# Editing a nanobody against a Pseudomonas tail assembly chaperone

Target, the tail assembly chaperone: MAKISFQQNPTFKVDVEIPRVGGSAVKVPFTFNYLNRDQLAEFTDAEIQYSKEISDLIKDEQPSVKEVSAKAEEFQFDQLKKAINSWGFSEDLTDDNLRAVIRSAVAVPIAILDAYKGAYNKAREGNLPA

Starting nanobody, numbered sequentially along the chain: QVQLQESGGGLVQAGGSLRLSCAASGTITEYFAMGWYRQAPGKERELVAGISYAGSTNYADSVKGRFTISRDNAKNTVYLQMNSLKPEDTAVYYCAVNPVPGLWLEELVDYWGQGTQVTVSS

All structures and outcomes here are computed predictions, untested by experiment.

## Design 1

Problem: Does Tyr53Leu/Ala54Met/Leu103Tyr hurt predicted binding compared with the starting nanobody, our first reference?

Solution: Yes, severely. In the reference, CDR2's Tyr53 and Ala54 lie against the target's hydrophobic patch around Ile110, and CDR3's Leu103 meets target Glu47 and Ile48. The variant has no reliable placement, so the responsible edit is unclear.

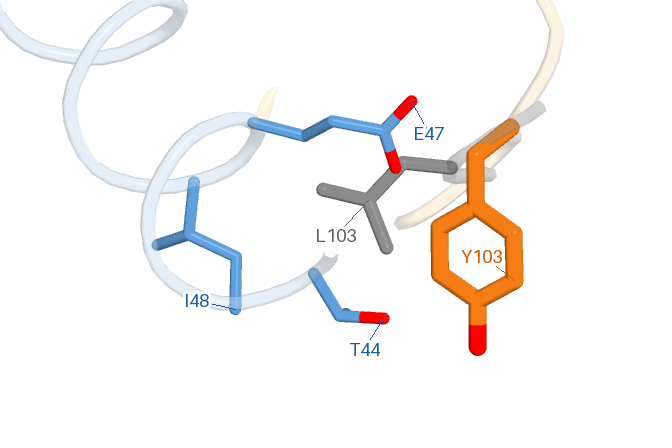
Leu103Tyr, overlaid on the earlier pose near target Thr44, Glu47 and Ile48, with the old side chain gray, the new orange and the target blue. The close-ups each come from a single predicted structure, whose polar contacts are dashed; the text counts only contacts that most of the models share.

## Design 2

Problem: Is Ser52Tyr/Tyr53Trp/Asp110Thr predicted to bind more weakly than the reference, or more strongly?

Solution: Much more weakly, the prediction says. The reference has hydrogen bonds from Ser52 to target Asp114 and from CDR3's Asp110 to target Ser55. The variant finds no convincing fit, perhaps because larger rings crowd CDR2.

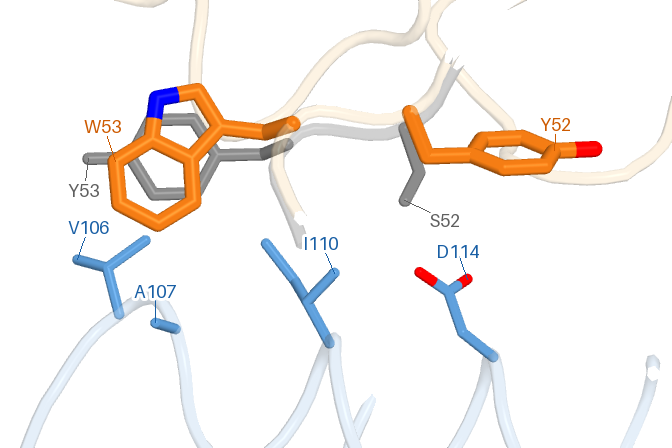
Tyr53Trp and Ser52Tyr near target Val106, Ile110 and Asp114.

## Design 3

Problem: Is Tyr31His/Leu108Ala predicted to bind more tightly than the reference?

Solution: Yes, it is predicted to, and it becomes the reference. CDR1's His31 still touches target Ser69 and Ala72 but gives up tyrosine's Ser69 hydrogen bond and Val106 contact. In CDR3, Ala108 trades leucine's contact with target Ser51 for a backbone hydrogen bond, and Leu103's backbone now bonds to target Asp114. Smaller side chains may let the loops settle closer.

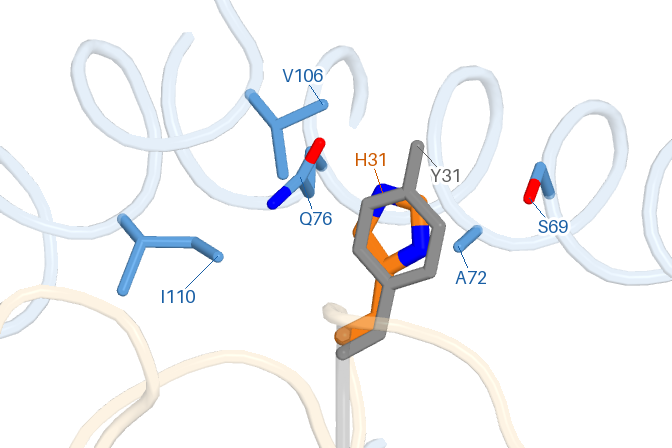
Tyr31His near target Ser69, Ala72 and Val106.

## Design 4

Problem: What binding outcome is expected for Ser52Asn/Ser56Asn?

Solution: Likely greatly impaired relative to the reference. Both CDR2 serines donate hydrogen bonds to target Asp114. Asparagine is also a donor, but its extra length may spoil the geometry, and the variant's position is uncertain.

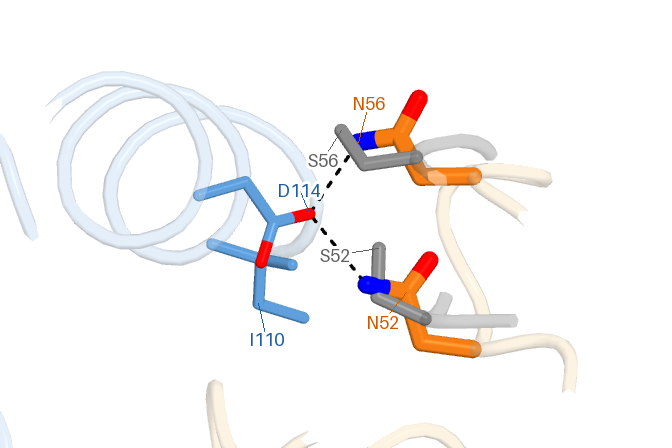
Ser52Asn and Ser56Asn near target Ile110 and Asp114.

## Design 5

Problem: What would you expect from Thr29Gln/Asp110Lys?

Solution: Expect far weaker binding. In the reference, CDR1's Thr29 touches target Val68, and Asp110 hydrogen-bonds to target Ser51 and Ser55. Both replacements are longer and may fit poorly, but no dependable complex emerges to show this.

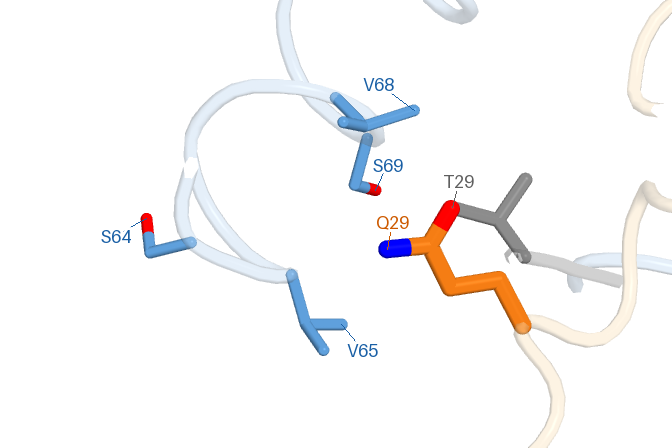
Thr29Gln near target Val65, Val68 and Ser69.

## Design 6

Problem: Does Thr27Tyr/Ser52Ile/Leu103Arg affect predicted binding?

Solution: It seems to: modelled binding weakens sharply, with no credible placement. CDR1's Thr27 had touched target Ile58, and Leu103 had lain against target Asp114 and Lys117. Isoleucine cannot make Ser52's hydrogen bond, and arginine may be repelled by Lys117.

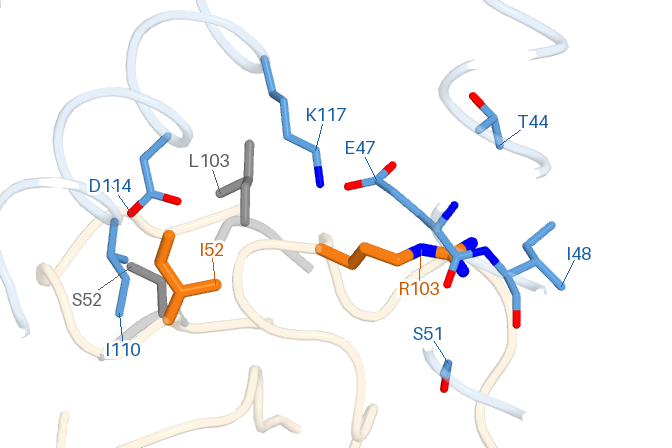
Leu103Arg and Ser52Ile, overlaid on the earlier pose near target Glu47, Asp114 and Lys117.

## Design 7

Problem: Does Ala54Val/Val100Ser hurt predicted binding?

Solution: Yes, it does. Val54 adds target Ala107 to alanine's contacts, and CDR3's Ser100 hydrogen-bonds to target Glu47, which valine only touched. However, the backbone bonds from Leu103 to target Lys117 and from Ala108 to target Ser51 disappear, possibly outweighing those gains.

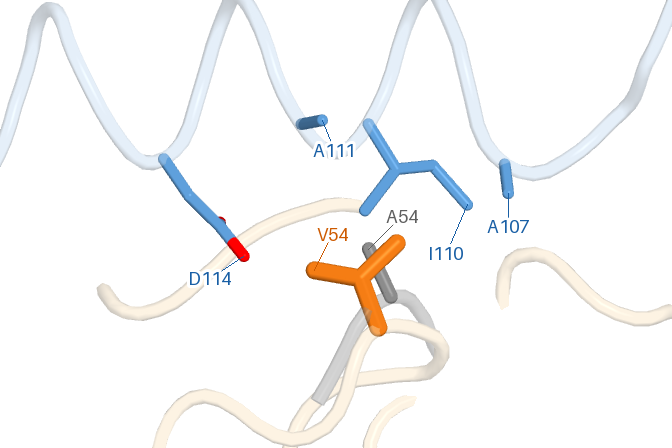
Ala54Val near target Ala107, Ile110 and Ala111.

## Design 8

Problem: Is Ser52Phe/Val100Ala/Leu105Phe expected to bind more weakly than the reference, or more strongly?

Solution: Far more weakly, most likely. Val100 and Leu105 of CDR3 had both rested against target Glu47. The variant cannot be placed reliably, and losing the Ser52 hydroxyl that bonds to target Asp114 is again a suspect.

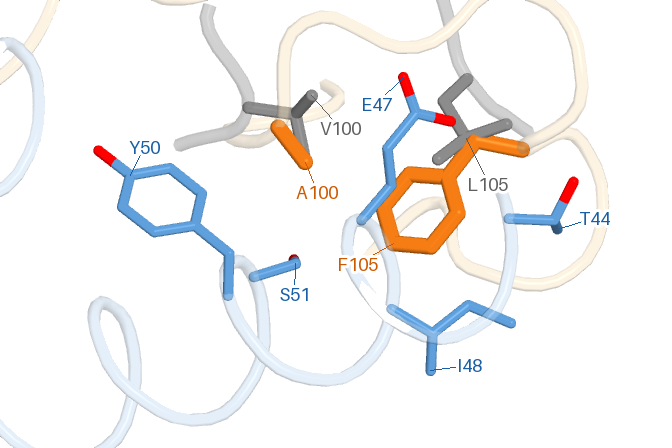
Leu105Phe and Val100Ala near target Thr44, Glu47 and Ser51.

## Design 9

Problem: Is Ala54Met/Val100His/Tyr111Phe predicted to bind more tightly than the reference?

Solution: No, predicted binding is weaker. Met54 reaches target Ala107, His100 hydrogen-bonds to target Glu47, and CDR3's Phe111 sits closer than tyrosine to target Ser55 and Ile58. Yet binder Phe32, Ser56 and Pro99 lose packing against target Ile58, Asp114 and Ser51, respectively. As in Design 7, local gains come with losses elsewhere.

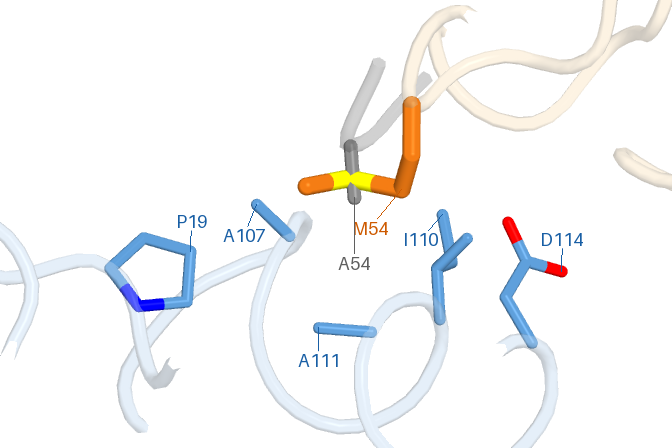
Ala54Met near target Ala107, Ile110 and Ala111.

## Design 10

Problem: What binding outcome is expected for Glu30Gln/Tyr53Ile?

Solution: Likely much worse than the reference, with no settled pose. CDR1's Glu30 had touched target Val106, while Tyr53 covered Val106, Ala107 and Ile110. With leucine, tryptophan and isoleucine all in poorly rated designs, tyrosine's particular shape may matter, although none is tried alone.

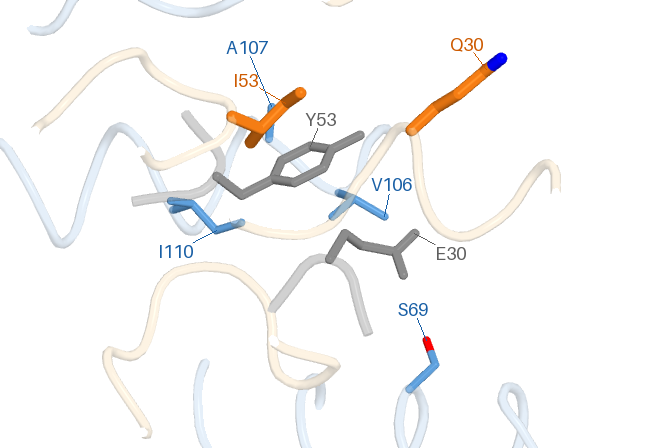
Tyr53Ile and Glu30Gln near target Val106, Ala107 and Ile110.

## Design 11

Problem: What would you expect from Thr27Met/Ile28Val?

Solution: Expect roughly unchanged binding, so the reference stays. Met27 extends threonine's contact with target Ile58 to Ser64 and Val65. Val28 loses isoleucine's faint touch on Val65, and Asp110 loses its bond to target Ser51. These changes may cancel.

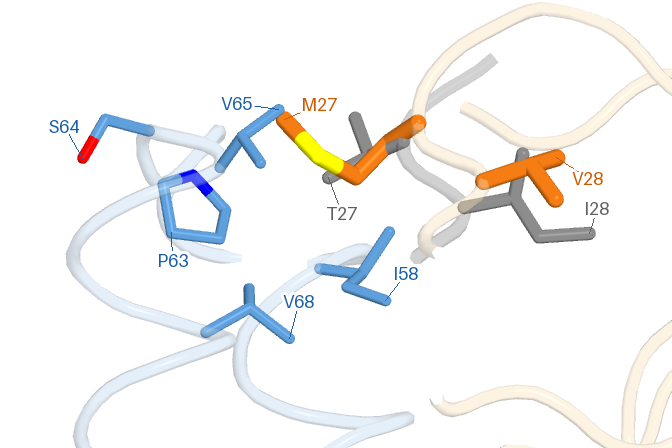
Thr27Met and Ile28Val near target Ile58, Ser64 and Val65.

## Design 12

Problem: Does Leu103Ser/Asp110Gly affect predicted binding?

Solution: It seems to: modelled binding improves, and this becomes the reference. Ser103 gives up leucine's contacts and backbone bonds with target Asp114 and Lys117, only grazing Glu47 and Lys117. Gly110 drops aspartate's bonds to target Ser51 and Ser55. Ala108 newly meets target Ile48, but the contacts do not really explain the gain.

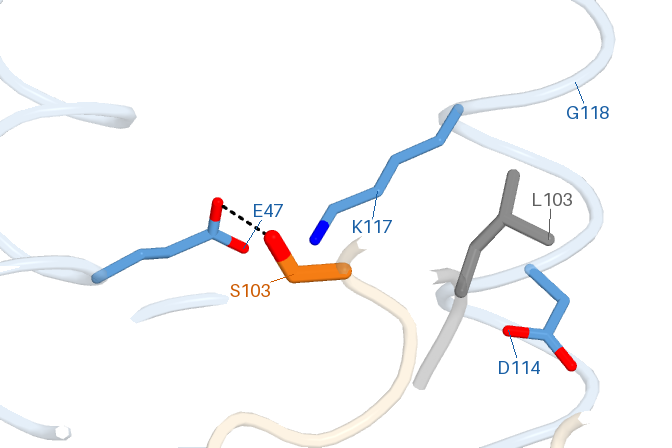
Leu103Ser near target Glu47, Asp114 and Lys117.

## Design 13

Problem: Does Ile28Met/Ala108Asp hurt predicted binding?

Solution: Yes, greatly, and the variant's placement is unreliable. Ile28 had only brushed target Val65, whereas Ala108 sat against target Ile48 with its backbone bonded to Ser51. A negative charge beside hydrophobic Ile48 and near acidic Glu47 is the likelier culprit.

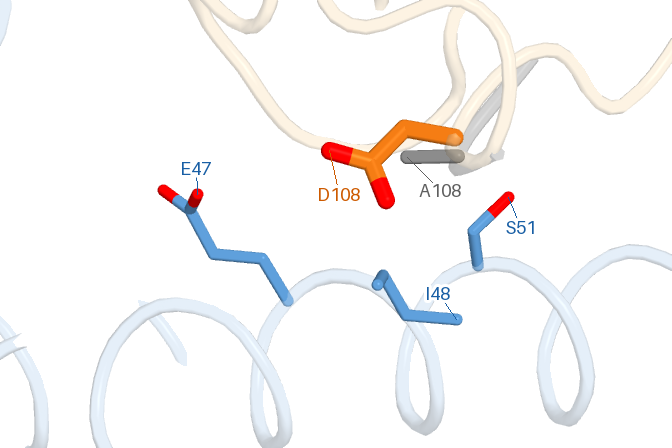
Ala108Asp, overlaid on the earlier pose near target Glu47, Ile48 and Ser51.

## Design 14

Problem: Is Ala54Gly/Gly102Thr/Trp104Phe expected to bind more weakly than the reference, or more strongly?

Solution: Much more strongly, by prediction, making it the reference. Where CDR3's Gly102 hardly reached the target, threonine nestles against Ile110, Leu113, Asp114 and Lys117, hydrogen-bonding to Lys117 through both backbone and side chain. Its methyl and hydroxyl plausibly suit this mixed surface, though the edits are not separated.

Gly54 largely withdraws from target Ile110 and Ala111, and position 104 makes no lasting contact before or after. In CDR1, Ile28 gains target Ile58 and Val65, while Thr27, Thr29 and Glu30 lose contacts.

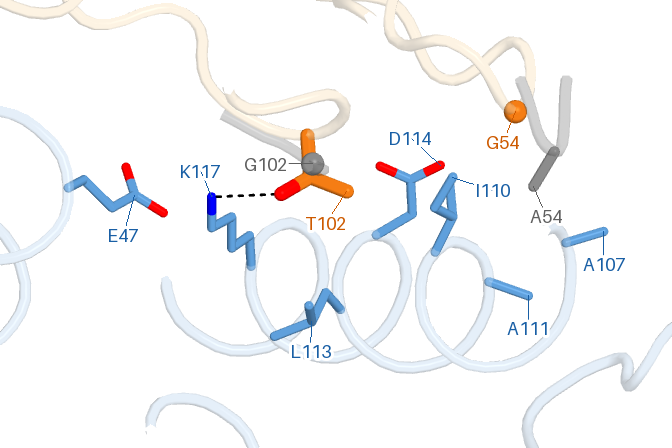
Gly102Thr and Ala54Gly near target Ile110, Leu113, Asp114 and Lys117.

## Design 15

Problem: Is His31Tyr/Pro101Trp/Gly110Asn predicted to bind more tightly than the reference?

Solution: No, predicted binding is far weaker. Tyr31 spreads beyond target Val106 to Ser69, Ala72 and Ile110. Trp101 extends proline's Ile110 contact to target residues including Tyr50 and Phe75, and hydrogen-bonds to Gln79. Asn110 bonds to target Ser51, which glycine only skimmed. But Ile28 leaves target Ile58 and Val65, and Thr102 leaves target Ile110, suggesting that the added bulk displaces useful contacts.

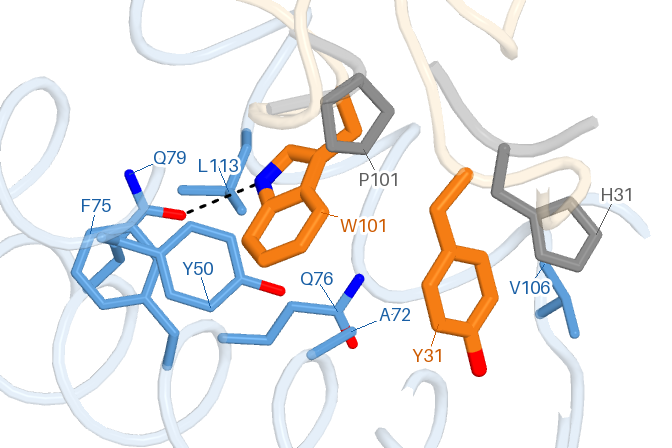
Pro101Trp and His31Tyr near target Tyr50, Phe75, Gln79 and Val106.

## Design 16

Problem: What binding outcome is expected for Ser52Tyr/Ser103Arg?

Solution: Likely severely impaired, with no trustworthy complex. In the current reference, Ser52 hydrogen-bonds to target Asp114 and Ser103 to target Glu47. Much longer side chains probably cannot preserve those close contacts.

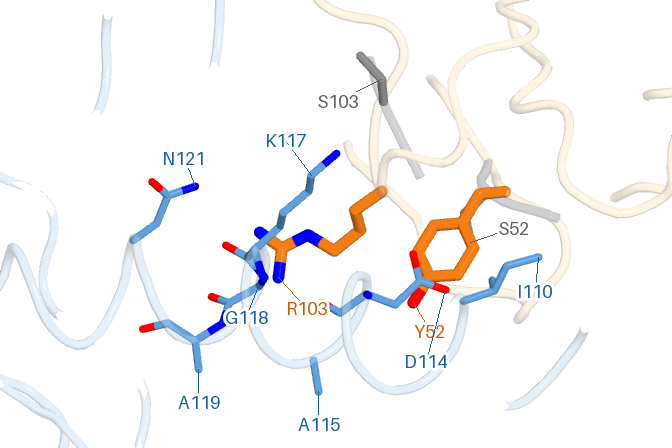
Ser103Arg and Ser52Tyr, overlaid on the earlier pose near target Asp114 and Lys117.

## What this target wants

Design 14 is best overall, with a confidently modelled interface and far better predicted binding than the start. It carries Tyr31His/Ala54Gly/Gly102Thr/Leu103Ser/Trp104Phe/Leu108Ala/Asp110Gly.

Final sequence: QVQLQESGGGLVQAGGSLRLSCAASGTITEHFAMGWYRQAPGKERELVAGISYGGSTNYADSVKGRFTISRDNAKNTVYLQMNSLKPEDTAVYYCAVNPVPTSFLEEAVGYWGQGTQVTVSS

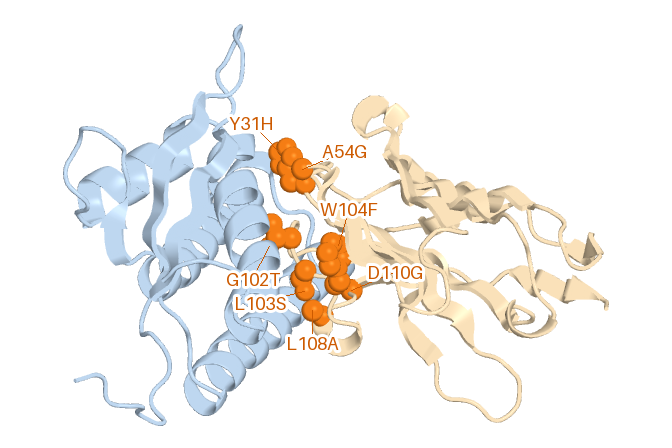
The final complex, target pale blue and binder pale orange, with side chains that differ from the start as orange spheres.

The predictions favor small hydroxyl side chains at the target's charged residues: binder Ser52 and Ser56 at Asp114, Thr102 at Lys117, and Ser103 at Glu47. On the hydrophobic surfaces, they favor Tyr53 and Pro101 against target Ile110, Val100 against Tyr50 and Phe75, Ala108 against Ile48, and Ile28 against Ile58, Val65 and Val68. Histidine at binder position 31 and glycine at 54 and 110 keep the fit compact.

The predictions disfavor replacing Ser52 or Tyr53, enlarging positions 54 or 101, and adding charge at 103 or 108. Every design combines edits, so these preferences are inferences. Extra contacts alone do not promise better predicted binding, especially when they displace existing ones.